A binder for this site on the PhnA protein N-terminal proteobacterial domain-containing protein must deal with two kinds of chemistry at once. Helices and loops display tryptophan, tyrosine and methionine side chains, which tend to avoid water, beside charged and polar groups that are costly to remove from it. The problem is to cover the first kind while giving the second either partners or access to solvent.

The target sequence is: MSLADQLAARAGSVCELCGAADGLAAFDVGPEPDGTVDTAVLLCPTCAAQAAGGKADPAHWRGLSSTMWSEHAPVQVMAWRMLDRLKGEDWARDLLDMLYMEEDRLAWAKAGVQVEGVVHRDSNGAVLSAGDTVTLIKDLPVKGAGFTAKRGTAVRGISLVADNPGQIEGRVEGQRIVILTEFVRKR

The starting binder, a nanobody, is: EVQLVESGGGLVQPGGSLRLSCAASGFTFSILVMGWFRQAPGQEREFVALIKWNRPITDYSDSARGRFTISRDNAKNTVYLQMNSLKPEDTGVYFCAARVFDPSRGKKQKTYWGQGTQVTVSS

The predicted pose of the binder on its target:
């Protein structure tokens, strides 16, 4: 059975966030989905588009008051994430306060939060994205690790530090370090 | 084991009122939130109202807002749903639900459901 077939059996062939019956597909619940129903939900196209980062229409999500009662961890995690994105609405803040989650499940929900509107820029103003390669433009002493990352070192596969537009992370000499964006140039 | 027992359902004419009660029992849990859901024949269970146990925070579905009032009596471990201005579309089985936290069981939260009480609104 496909993942979507297994999810349909769990969900009763409806969208697990809004209850719509059409266009249902499996949606992985990041950041580390394992390809099973334990890390996926069945979503209609509208929920999938908005959950993936599209504009969230507050009126569409009013049904989260029902969804937050789900016993399925990935459904509850997605309900939390949508409520968190919608917390500008009074009703969403109230529901978020009512949504109780185990410590591990809450950590999973928070690990997938993307900070919209935060832009990381290199020393020259170029926009940085996760997975980019950057070059150090000066020597960077790495405290606690006992080495200096030299000017000209390429750092591949960077990740962006959420909520801090001045910081990225990357591996240098096998160490994962935080690097200030003012000290890098996008390659 | 947590048990939820609903009462107060019945047959009523349109425009009438009913008061539902749900008594919770069990002494190893902390109630976090309680709510009412309903299910009409052939339809999915739908949200009606929620109340937080420790703070005066409530929420209602659009169909319930302005007509239904959820309340609680902490001394009796009981939640109530006052339903006024009842309409035929309010017909269904009304379920009490509680999300509880049991620290003796490894800090796990669980959702418990009552068996339901029938509400019929017919002209």

Every effect on binding described here, like every structure, is predicted by computation and has not been measured. Residues are numbered sequentially along each chain, without an antibody numbering scheme, and CDR1 to CDR3 are the binder's variable loops. Each trial is compared with the baseline, the best design up to that point.

Trial 1 changes L to I at position 32, I to T at position 57 and R to T at position 99. Predicted binding is far weaker, and no reliable complex emerges. In the baseline, binder L32 lies against target Y100, I57 against target D94 and M98, and R99 against target W69, with hydrogen bonds to the backbone of target M68 and W69. Threonine is probably too short to reproduce those bonds, but the three effects cannot be separated.

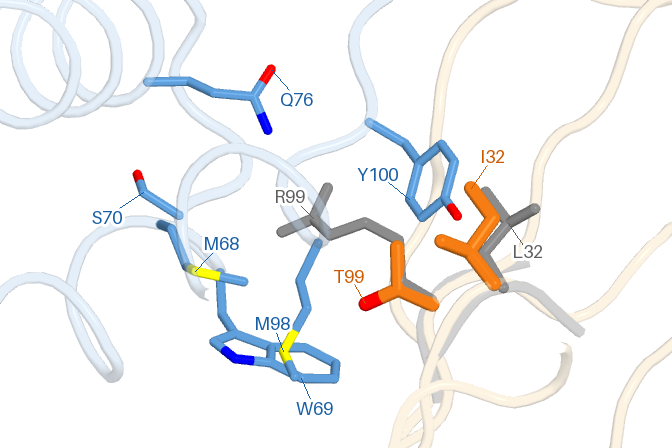
R to T at position 99 and L to I at position 32 are overlaid on the baseline pose near target M68, W69 and Y100, with old side chains gray, new ones orange and target residues blue. Each close-up shows one of several predicted models, with close polar atoms joined by dashes; some don't hold up in repeat predictions, and the text doesn't count them.

Trial 2 combines V to T at position 33, T to L at position 58 and Q to Y at position 109. The set is computed to be favorable and becomes the baseline. In CDR1, T33 keeps valine's contact with target W69 but loses target M98, while L58 in CDR2 has no lasting partner. In CDR3, Y109 still meets target Y100 and M101, trading a hydrogen bond to the Y100 backbone for one from its own backbone to target E102. Binder R99 also gains contact with target Y100. No single replacement can be credited.

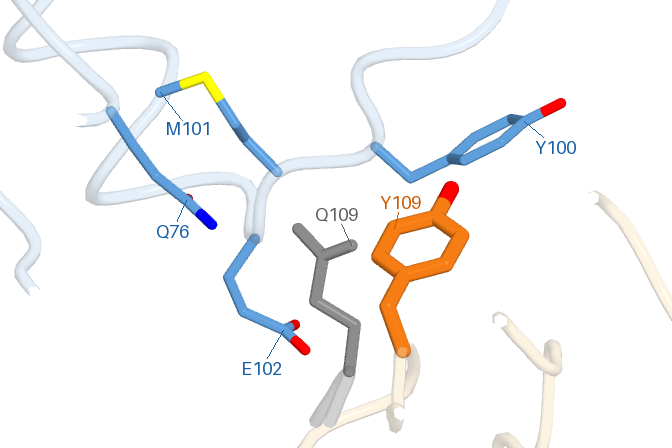
Q to Y at position 109 is shown beside target Y100, M101 and E102.

Trial 3, K to R at position 107 in CDR3, is predicted to boost binding and is carried forward. Both side chains touch target E102 and sit near the like charge of target R105, but arginine adds a salt bridge to target D104. Its broad guanidinium group pairs well with carboxylates, which plausibly explains the gain.

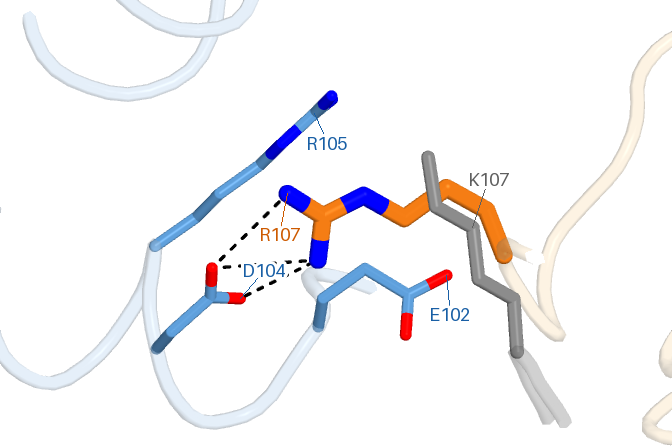
K to R at position 107 is shown with target E102, D104 and R105.

Trial 4 changes T to R at position 33 and Y to Q at position 109. Predicted binding is stronger, and both replacements enter the baseline. Whereas threonine touches only target W69, R33 lies against target M68, W69 and M98 and hydrogen bonds to the target backbone at M68, M98 and L99. Arginine seems suited here because its hydrocarbon stem can cross nonpolar surface while its tip reaches carbonyl oxygens. The restored Q109 keeps the backbone bond to target E102 but loses target M101. Elsewhere, binder R99 and T111 engage target E71, while R99 gives up packing with target W69 and binder K108 loses a salt bridge to target E103. The gain belongs to the pair.

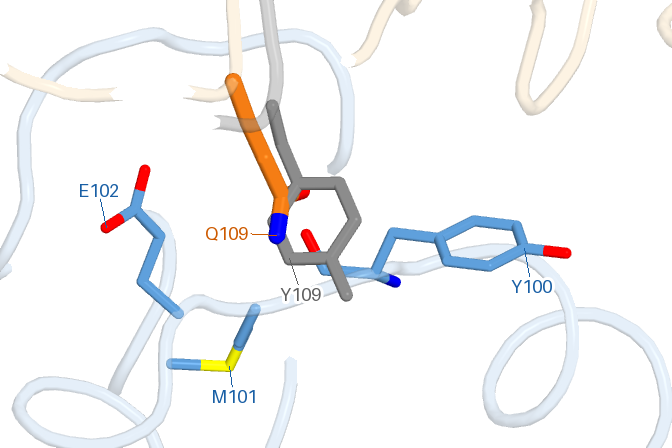
Y to Q at position 109 appears next to target Y100, M101 and E102.

In trial 5, L to M at position 50 in CDR2 is computed to be favorable and is retained. Methionine preserves leucine's contacts with target M68, W69 and M98, and exchanges target L95 for S65. Binder D59 gains a hydrogen bond to that serine, and binder F101 meets target Y100. A flexible, unbranched side chain may settle more easily between the two helical segments.

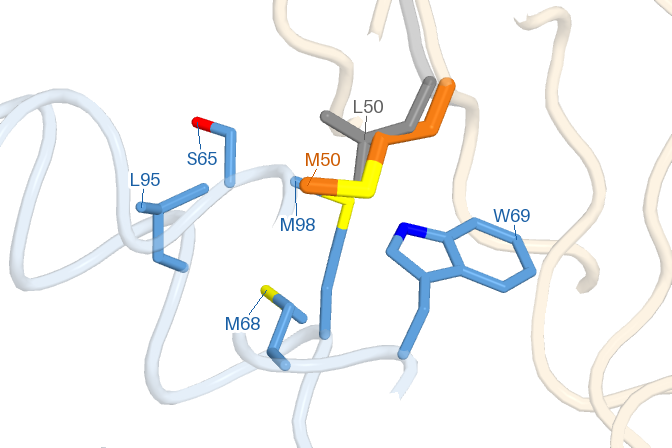
L to M at position 50 is drawn among target S65, M68, W69, L95 and M98.

Trial 6 pairs M to L at position 50 with R to G at position 99 and is predicted to diminish binding greatly. The variant has no dependable pose. Leucine is compatible with a complex in earlier designs, so suspicion falls on glycine, which removes the side chain that covers target W69 and pairs with target E71, and may also loosen CDR3.

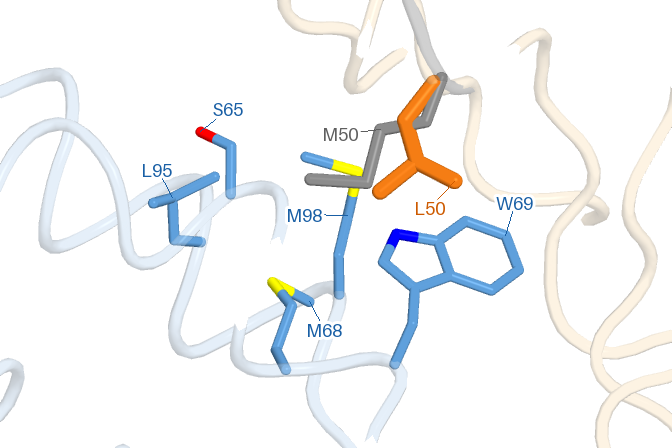
M to L at position 50 is overlaid on the baseline pose near target S65, M68, W69 and M98.

Trial 7 makes two replacements, R to L at position 33 and I to V at position 51. Predicted binding is essentially unchanged, so the baseline stays. L33 touches target W69 and M98 without arginine's hydrogen bonds, and position 51 has little contact in either form. Binder R99 bonds to the backbone of target W69 and S70 and loses its salt bridge to target E71. Nonpolar contact and this rearrangement may offset the missing bonds.

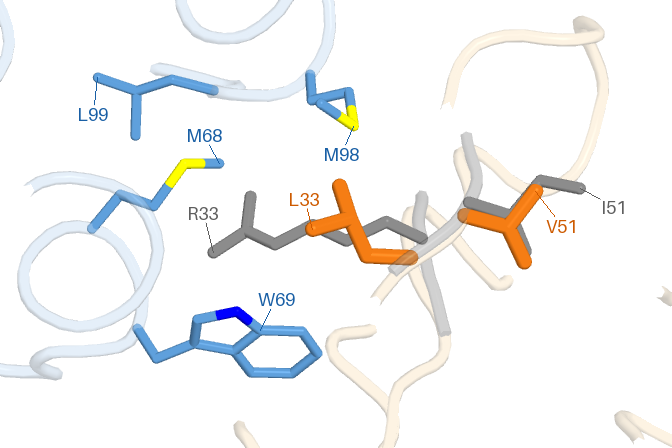
R to L at position 33 and I to V at position 51 are shown with target M68, W69, M98 and L99.

Trial 8, R to N at position 55 in CDR2, is computed to be strongly unfavorable. Arginine forms a salt bridge with target D97, whereas the shorter, neutral asparagine finds no stable partner. Binder K52 also loses packing against D97, and binder Q109 and T111 lose hydrogen bonds to target E102 and E71, respectively. This one charge pair apparently helps to seat the wider interface.

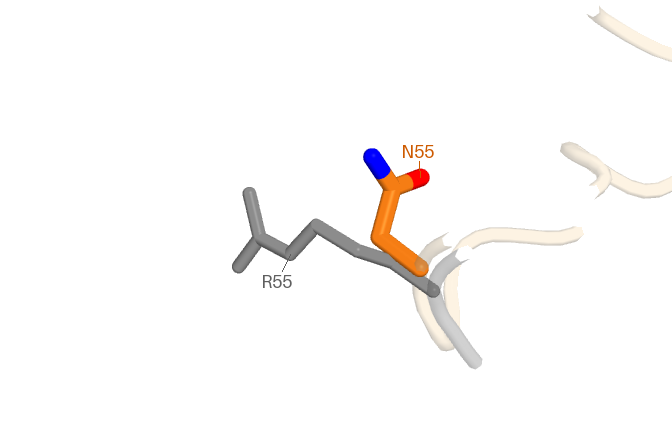
R to N at position 55 is shown with the old binder overlaid on the new pose and no target residue near enough to draw.

With R to Q at position 33 in trial 9, predicted binding is weaker. Glutamine retains only the contact with target W69. Binder R99 loses its salt bridge to target E71, although it gains a bond to the target M68 backbone and binder Q109 gains one to target Q76. Glutamine may pay for burying a polar group without forming arginine's hydrogen bonds.

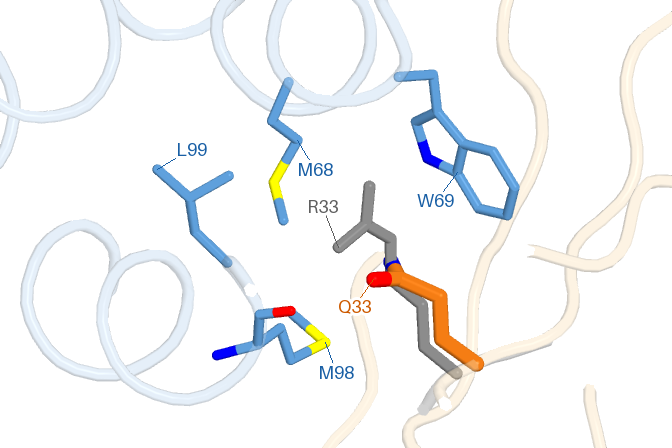
R to Q at position 33 is drawn beside target M68, W69, M98 and L99.

Trial 10 joins R to M at position 33 with I to T at position 57. The computed effect is about neutral, and neither is kept. M33 lacks the backbone bonds but still lies against target M68 and W69, much like arginine's stem. T57 keeps contact with target D94 and M98 and hydrogen bonds to target D97. New bonds from binder R99 to the target backbone and from binder Q109 to target Q76 may also compensate.

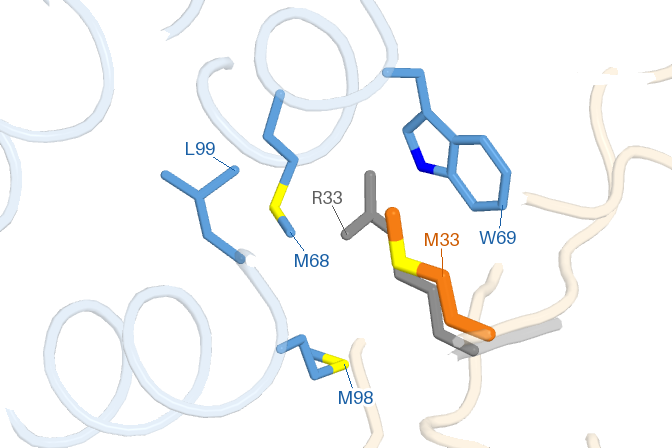
R to M at position 33 appears with target M68, W69, M98 and L99.

Trial 11 introduces R to I at position 33 and G to W at position 35, which together are predicted to diminish binding sharply. No credible complex is obtained. Isoleucine cannot supply arginine's hydrogen bonds, and binder G35, which only grazes target W69, may have no room for an indole ring.

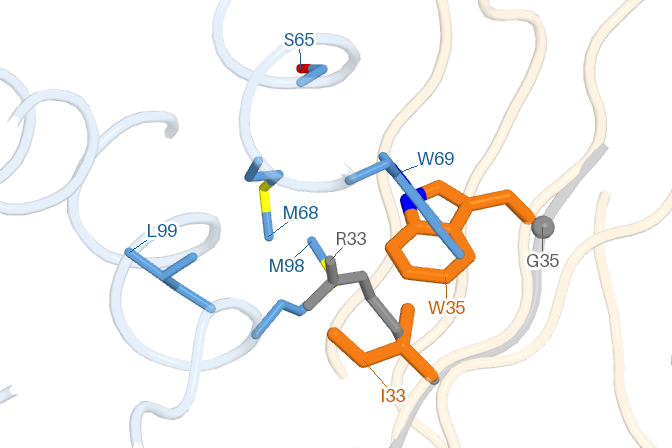
R to I at position 33 and G to W at position 35 are overlaid on the baseline pose near target M68, W69 and M98.

Trial 12 changes G to W at position 35, M to W at position 50 and R to S at position 107. Predicted binding is much weaker, with no trustworthy pose. Binder positions 35 and 50 both face target W69, so two large rings could crowd it. Binder R107 only brushes target E102 in this baseline, making its loss a less obvious cause.

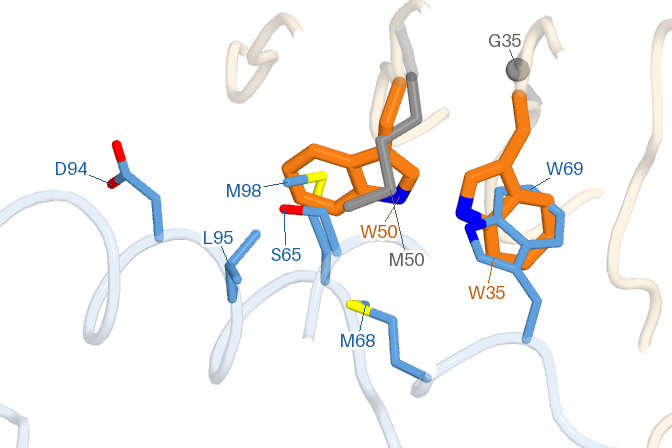
M to W at position 50 and G to W at position 35 are placed on the baseline pose beside target S65, M68, W69 and M98.

In trial 13, G to P at position 35, L to Y at position 58 and A to F at position 98 are computed to be highly unfavorable. The binding geometry is unresolved. In the baseline, binder G35 and A98 make marginal contact with target W69, as L58 does with target M98, so lost contacts explain little. Proline or the added bulk might distort the nanobody itself.

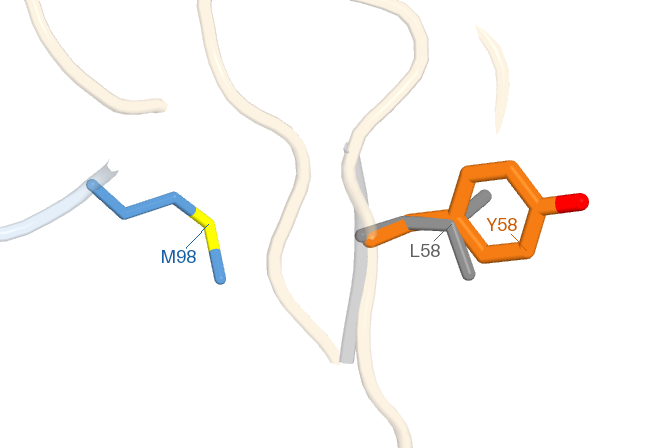
L to Y at position 58 is placed on the baseline pose next to target M98.

Trial 14 combines I to Y at position 57, D to L at position 59 and A to I at position 97. Predicted binding is far weaker, and the pose is uncertain. Leucine cannot reproduce the salt bridge from binder D59 to target R62 or its hydrogen bond to target S65. The other replacements enlarge side chains that already touch the target, at D94, D97 and M98 for binder position 57 and at W69 for binder position 97. Any of these could contribute.

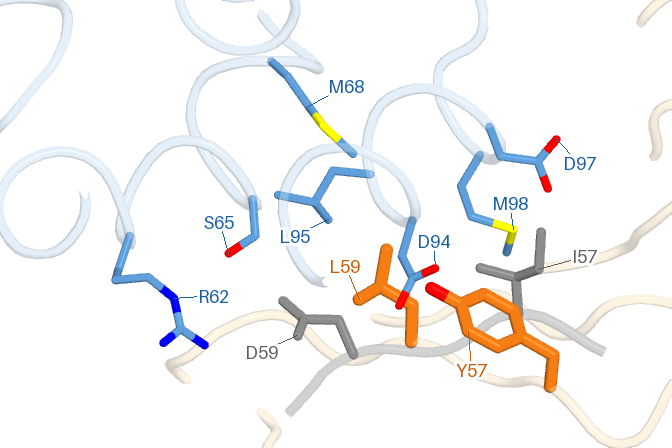
I to Y at position 57 and D to L at position 59 are shown with target R62, S65, D94, D97 and M98.

Trial 15 brings together G to W at position 35, I to Y at position 57 and T to Y at position 111. The combination is predicted to diminish binding severely and yields no reliable structure. In the baseline, binder T111 rests on target W69 and hydrogen bonds to its backbone and to target E71. Tyrosine would put its hydroxyl much farther out, although crowding by the other two rings is also plausible.

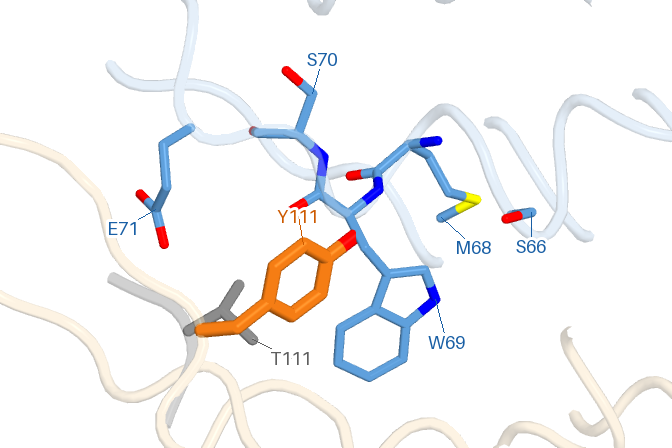
T to Y at position 111 is overlaid on the baseline pose near target W69, S70 and E71.

Trial 16 changes I to F at position 57, D to S at position 59 and Q to Y at position 109. The set is computed to be very unfavorable, leaving no well-defined complex. Tyrosine at 109 occurs in earlier baselines, which points tentatively to CDR2, where serine removes the charge facing target R62 and phenylalanine adds bulk beside target M98.

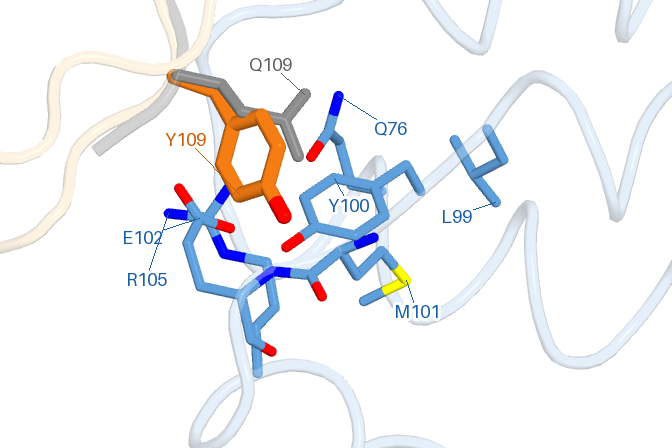
Q to Y at position 109 is placed on the baseline pose beside target Q76, Y100, M101 and E102.

Trial 17, R to P at position 33, is predicted to diminish binding. Proline touches target W69 but loses target M68 and all of arginine's hydrogen bonds, and binder Q109 loses its bond to target E102. New contacts from binder I31 to target Y100 and from binder R99 to the target W69 backbone appear insufficient to make up for the short reach.

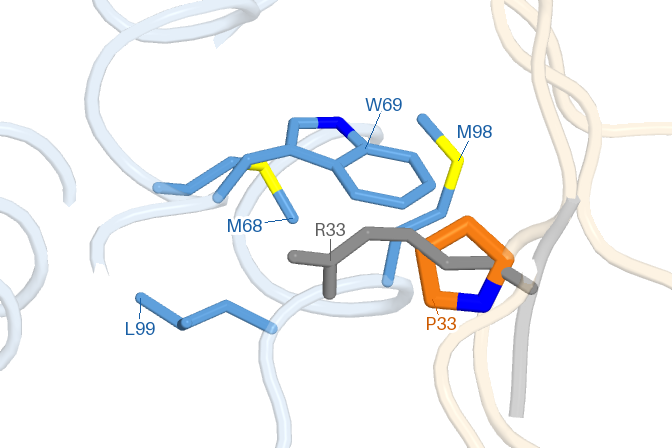
R to P at position 33 is drawn with target M68, W69, M98 and L99.

The best design overall is that of trial 5, whose predicted binding is far stronger than that of the start. Its net replacements are V to R at position 33, L to M at position 50, T to L at position 58 and K to R at position 107.

Its sequence is: EVQLVESGGGLVQPGGSLRLSCAASGFTFSILRMGWFRQAPGQEREFVAMIKWNRPILDYSDSARGRFTISRDNAKNTVYLQMNSLKPEDTGVYFCAARVFDPSRGRKQKTYWGQGTQVTVSS

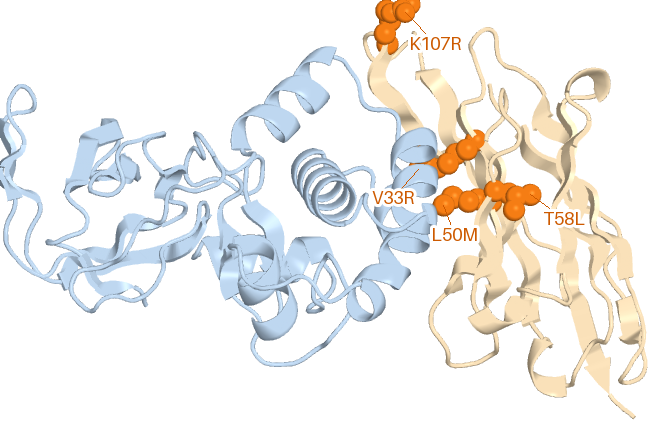
The whole final complex is shown with the target pale blue, the binder pale orange and the side chains that differ from the start as orange spheres.

The predictions favor a binder that covers target M68, W69 and M98 with adaptable side chains. Methionine is preferred to leucine at binder position 50. At position 33, arginine offers both packing and hydrogen bonds to the target backbone. Leucine and methionine do about as well there, each alongside a second replacement, while glutamine and proline weaken predicted binding.

Around this center, the predictions favor complementary polar groups, most clearly binder R55 opposite target D97. Arginine is also preferred to lysine at position 107. Binder D59 opposite target R62, and binder R99 and T111 beside target W69 and E71, appear worth keeping, although they are only replaced in combinations. The changes to avoid are those that strip away these partners, and sets that put bulky or rigid residues at binder positions 35, 50, 57, 97 or 111, where the modelled interface seems to have little room to spare.